User: The target is ribonuclease P protein component 2 from a Candidatus Bathyarchaeota archaeon: MRRRYMLVKIDSEKGVDGRDFQNAVWSSIICLFGEYGASQVEVNLIEYDREKGTAILRCPHKALSIVRAAMAAITRINNVEAAVHVLLVSGTLRALRKKSEEIFMRGKTKSNMLKQS

The starting nanobody, numbered sequentially along its chain, is: QVQLQESGGGLVQAGGSLRLSCAASGRISNFNIMGWYRQAPGKEREFVATITRDGNYNYADSVKGRFTISRDNAKNTVYLQMNSLKPEDTAVYYCAAYLFPRTGPAILTNGGAYWGQGTQVTVSS

Backbone model:
Amino acid sequence: MRRRYMLVKIDSEKGVDGRDFQNAVWSSIICLFGEYGASQVEVNLIEYDREKGTAILRCPHKALSIVRAAMAAITRINNVEAAVHVLLVSGTLRALRKKSEEIFMRGKTKSNMLKQS
Amino acid sequence: QVQLQESGGGLVQAGGSLRLSCAASGRISNFNIMGWYRQAPGKEREFVATITRDGNYNYADSVKGRFTISRDNAKNTVYLQMNSLKPEDTAVYYCAAYLFPRTGPAILTNGGAYWGQGTQVTVSS
């Protein structure tokens, strides 16, 4: 079974606990897709960084659209306004990490250029 | 090893109210998500409401504004307050509970749900 990895950014006024994030994602899946949709989904939280507000999720490729829709529908976590954004999608964790580093390095390079001027 | 028991169903006139309760018993007590589904005769089971351990809730559009979900984590009990009931709300209501691993990769599947036996709600016109 093919898997997909997602780099996700969680934007909220407060830090979001990884368990609360997981609960919000699953609750959203249940709400939008019911019992049938939920039976098609395996979502693994591979990595969570509370300080950065980022997560890496894994799901079957056939469940990708369901999981993305569910995350887009989240408006609150822990009774606080929140938004969840998928930044990157990849077929492997290694490729995801490479793409993530490229994006951060490009942003860092532009920032350094501005400082030097 | 985990049993979910619904109560509070019954017969009520349209416009009336009922409060459903679902208590979880057994070894597991800290469910991540608890909720309600319903199934009317000849129809598929449909989502009604969920509530997370930290109090985040979701409702089906058909019940928003009329139903309120709540939970008591200490009692491992979820409640559904149903107001302004309509004949279309007639169904067997099922309690569901979901538990996920505390750490590491989590697999979120329908096979991770625990189900009650259901309680009948009948709303007469």

Model: Every structure and outcome here is a computed prediction, untested by experiment.

User: What do the nanobody mutations N32→S and A106→L do?

Model: N32 in CDR1 hydrogen-bonds to target N23, while A106 in CDR3 grazes target Q22, V43 and N44. The pair is predicted to weaken binding, so the start remains the incumbent. No reliable pose emerges, and neither mutation can be singled out.

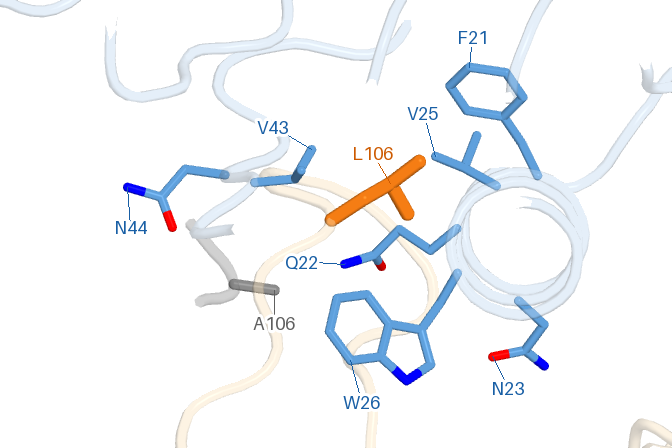
A106→L near target Q22, V43 and N44, with the old side chain gray, the new one orange and target residues blue. In every panel, a dashed line is a polar contact in that particular model; some don't hold up in repeat predictions, and the text doesn't count them.

User: What about R102→Y?

Model: R102 in CDR3 rests against target R19, although both are positive. Tyrosine is predicted to weaken binding. Its placement is uncertain, but removing the like charge is evidently not enough to help.

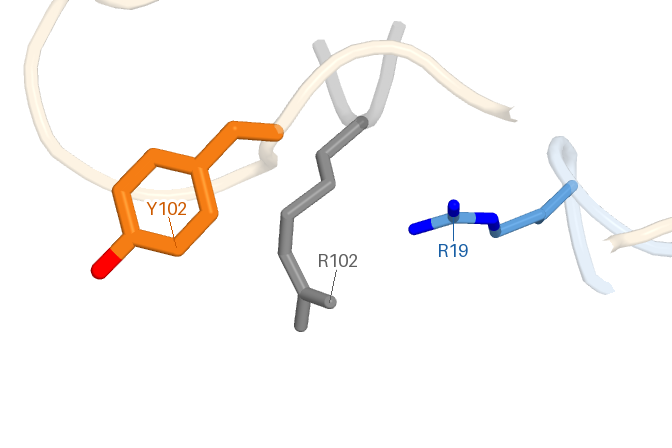
R102→Y beside target R19.

User: And N56→W?

Model: N56 in CDR2 hydrogen-bonds to the backbone of target R76. Weaker binding is predicted, with no dependable pose. The bulky ring may be unable to reproduce that small polar contact.

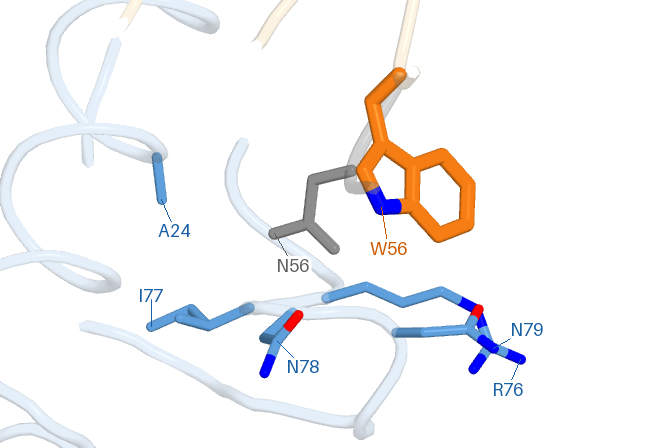
N56→W near target R76, I77 and N78.

User: How does R102→D fare?

Model: This swaps the arginine lying against target R19 for an acid, and is predicted to weaken binding. A salt bridge is chemically plausible, but no trustworthy pose supports one. Since tyrosine also loses, arginine may offer useful packing or help shape the loop.

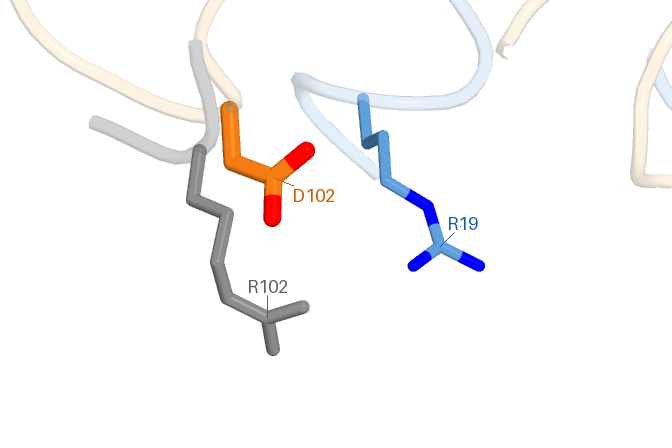
R102→D beside target R19.

User: What happens with F100→K and T109→K?

Model: In CDR3, F100 leans on target W26, while T109 has no lasting target contact. Together the lysines are predicted to weaken binding. The complex is unresolved; losing aromatic packing could matter, but the mutations cannot be separated.

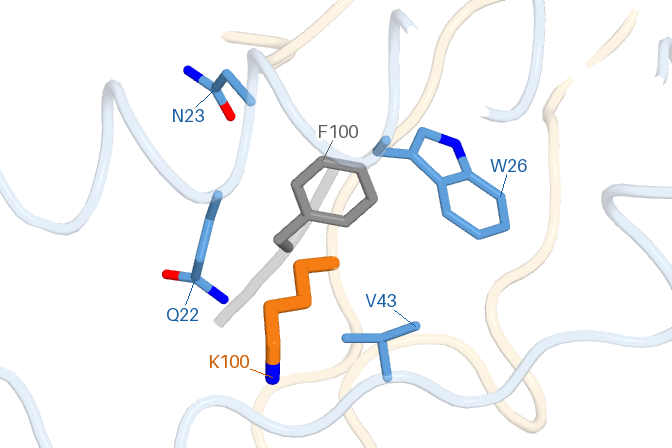
F100→K near target Q22, N23 and W26.

User: What does G104→T do?

Model: G104 in CDR3 just brushes target L45. The prediction is weaker binding, without a settled pose. So faint a contact explains little, though the loop may need glycine's backbone freedom.

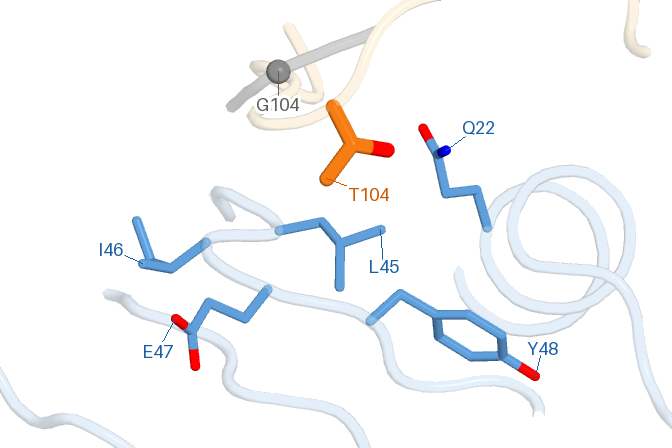
G104→T near target Q22 and L45.

User: How about N32→Y with N58→I?

Model: N32 bonds to target N23, and N58 in CDR2 hydrogen-bonds to target S27 while touching C31. This design is predicted to weaken binding, and its contacts are uncertain. Isoleucine cannot make a side-chain hydrogen bond, but the bulky tyrosine could also be responsible.

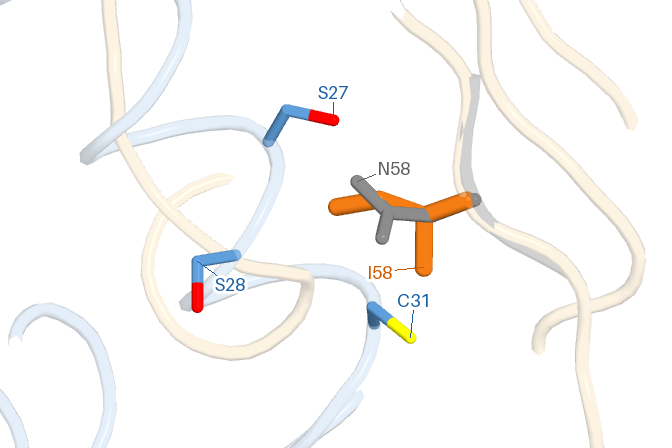
N58→I near target S27, S28 and C31.

User: And F100→Y?

Model: This adds a hydroxyl to the ring that meets target W26. Binding is predicted to weaken. There is no reliable structure to inspect, but the site may disfavor polar groups, which would also fit the design with lysine here.

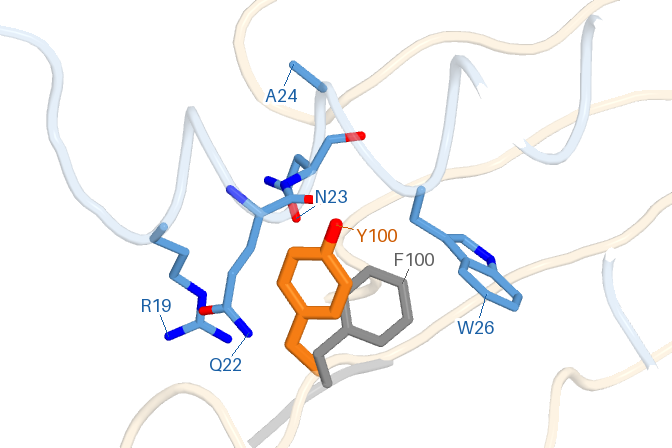
F100→Y near target R19, N23 and W26.

User: What about N32→D with N58→D?

Model: The asparagines hydrogen-bond to target N23 and S27, respectively. Making both acidic is predicted to weaken binding, leaving the start as the incumbent. No clear pose results. Aspartate is about the same size, so charge or a lost hydrogen-bond donor at either site is the likelier cause.

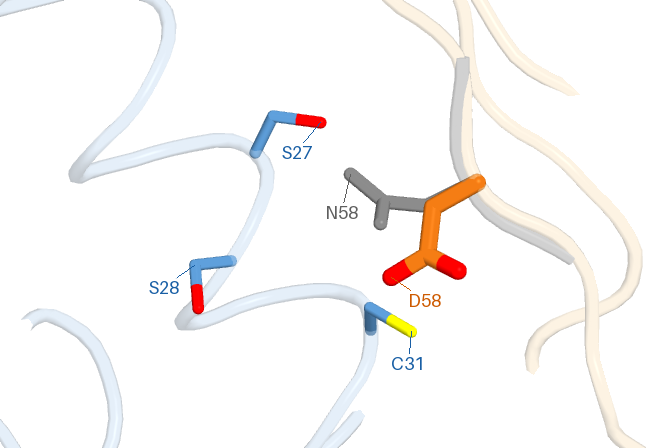
N58→D near target S27, S28 and C31.

User: And N32→D alone?

Model: N32 sits against target N23 and hydrogen-bonds to it. This mutation is predicted to strengthen binding greatly, and the design becomes the incumbent. D32 keeps those contacts and adds a salt bridge to target R19, the probable source of the gain. The previous design differs only by N58→D, so that mutation is harmful alongside D32, perhaps because the patch at target S27 and C31 suits a neutral amide.

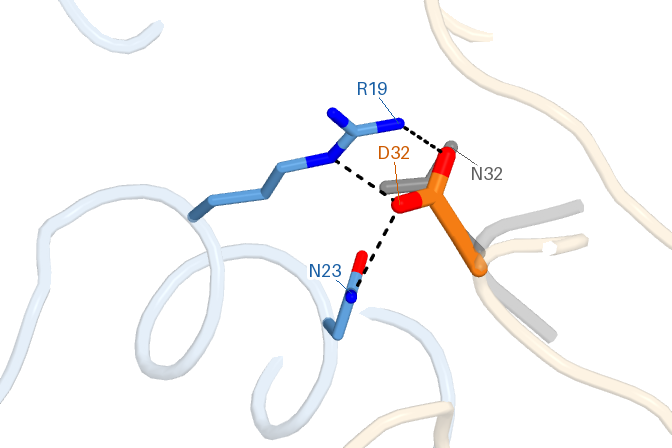
N32→D beside target R19 and N23.

User: With D32 carried forward, what do D54→G and A106→E do?

Model: D54 in CDR2 lies against target N78, bonding to its backbone, and against the similarly charged target D20. A106 now nestles against target Q22. The combination is predicted to weaken binding. G54 only skims target N78, and E106 holds no steady contact. Either loss might outweigh relief from the charge repulsion.

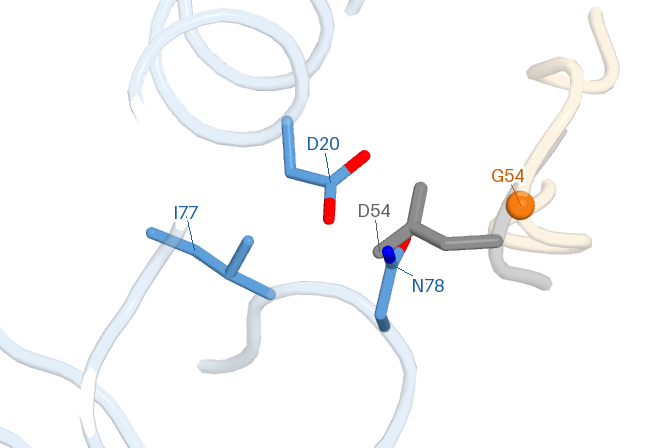
D54→G near target D20, I77 and N78.

User: How do T52→R and Y57→L fare?

Model: In CDR2, T52 contacts target N23 and Y57 grazes target R76. Much weaker binding is predicted, with no credible pose. Arginine might crowd the target helix or repel its R19, though Y57→L could contribute too.

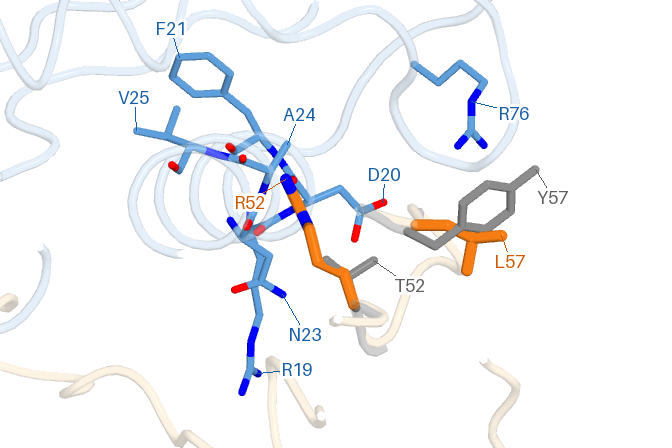
T52→R and Y57→L near target R19, N23 and R76.

User: What about A106→S?

Model: A106 rests on target Q22 in the incumbent. Serine is predicted to weaken binding sharply. The nanobody cannot be placed with confidence, so I can only infer that this spot prefers a small, nonpolar side chain.

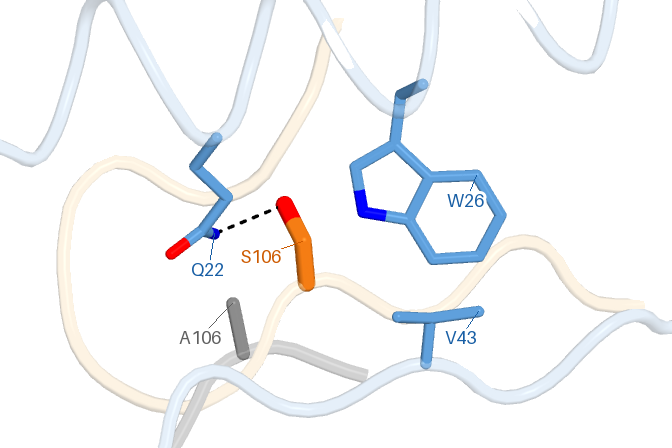
A106→S near target Q22, W26 and V43.

User: And N110→Q?

Model: N110 in CDR3 makes only glancing contact with target S39. Lengthening it is predicted to weaken binding greatly. No dependable pose emerges, and the contacts do not explain so large an effect.

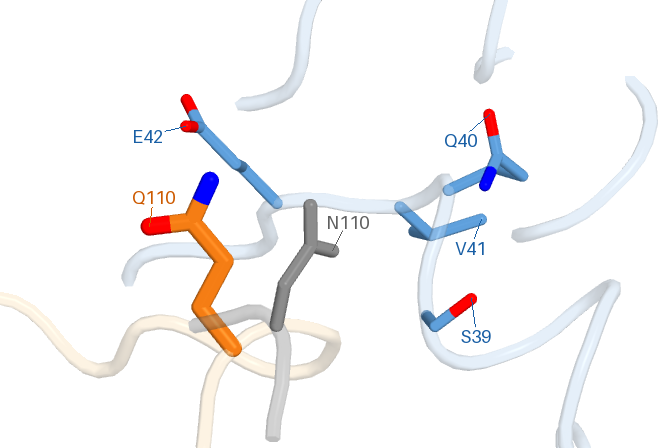
N110→Q near target S39, Q40 and V41.

User: What happens with A106→L and L108→V?

Model: A106 meets target Q22, and L108, also in CDR3, presses on target W26. Predicted binding is far weaker than the incumbent's. L106 merely brushes target V43 and N44, while V108 grazes target V41. Both original packing contacts disappear, plausibly because leucine is too large for one site and valine too short for the other.

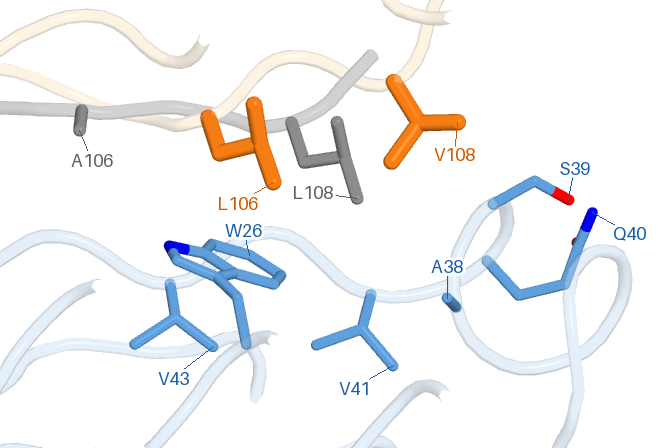
A106→L and L108→V near target W26, V41 and V43.

User: How about D54→G with N110→R?

Model: D54 bonds to the backbone of target N78 but sits by the acidic target D20, and N110 skims target S39. The pair is predicted to strengthen binding and joins D32 in the incumbent. G54 only grazes target N78, and R110 has no persistent target contact. Elsewhere, binder T50 gains packing against target I30, and binder N56 loses its bond to the backbone of target R76.

Relieving repulsion from target D20 may help, but neither mutation is tested alone. D54→G also appears in the losing design with A106→E, so its partner evidently matters.

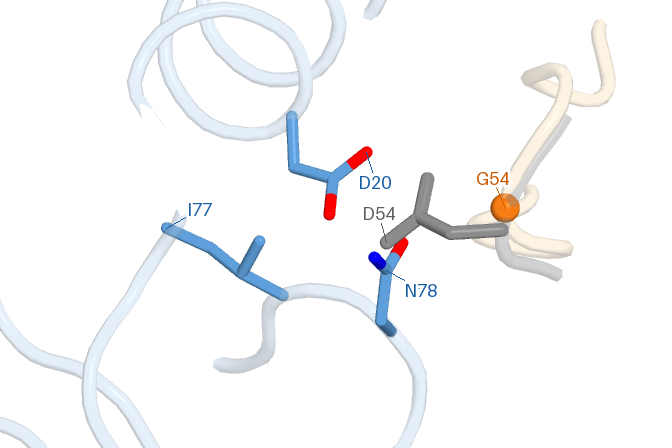
D54→G near target D20, I77 and N78.

User: Which design is best overall?

Model: The incumbent, carrying N32→D, D54→G and N110→R, is predicted to bind far more strongly than the start, with a confidently modelled interface.

Its sequence is: QVQLQESGGGLVQAGGSLRLSCAASGRISNFDIMGWYRQAPGKEREFVATITRGGNYNYADSVKGRFTISRDNAKNTVYLQMNSLKPEDTAVYYCAAYLFPRTGPAILTRGGAYWGQGTQVTVSS

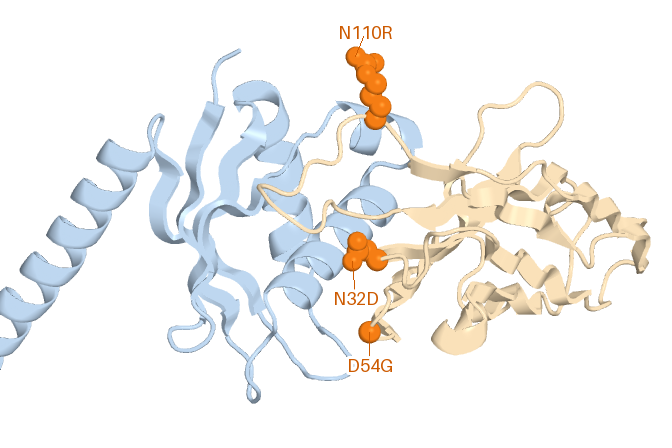
The whole final complex, with the target pale blue, the binder pale orange and side chains that differ from the start as orange spheres.

User: What does this target want from a binder?

Model: The predictions most clearly favor aspartate at binder position 32, pairing with target R19 while bonding to N23. They also favor neutral polar groups at binder T50 and N58 for target S27, and nonpolar packing by binder I33, F100 and L108 around target W26. In CDR3, they prefer keeping R102 and the small G104 and A106. Binder G54 and R110 are supported only as a pair.

Other modelled contacts go untested by mutation: binder F47 and Y98 cover target I30, binder P105 and I107 meet target N44 and E42, and framework R45 forms a salt bridge to target E35, flanked by binder Y37 and W115.

On the binder, the predictions argue against tryptophan at 56, aspartate at 58, an added hydroxyl at 100 or 106, glutamine at 110, and replacing R102 merely because it lies near a like charge.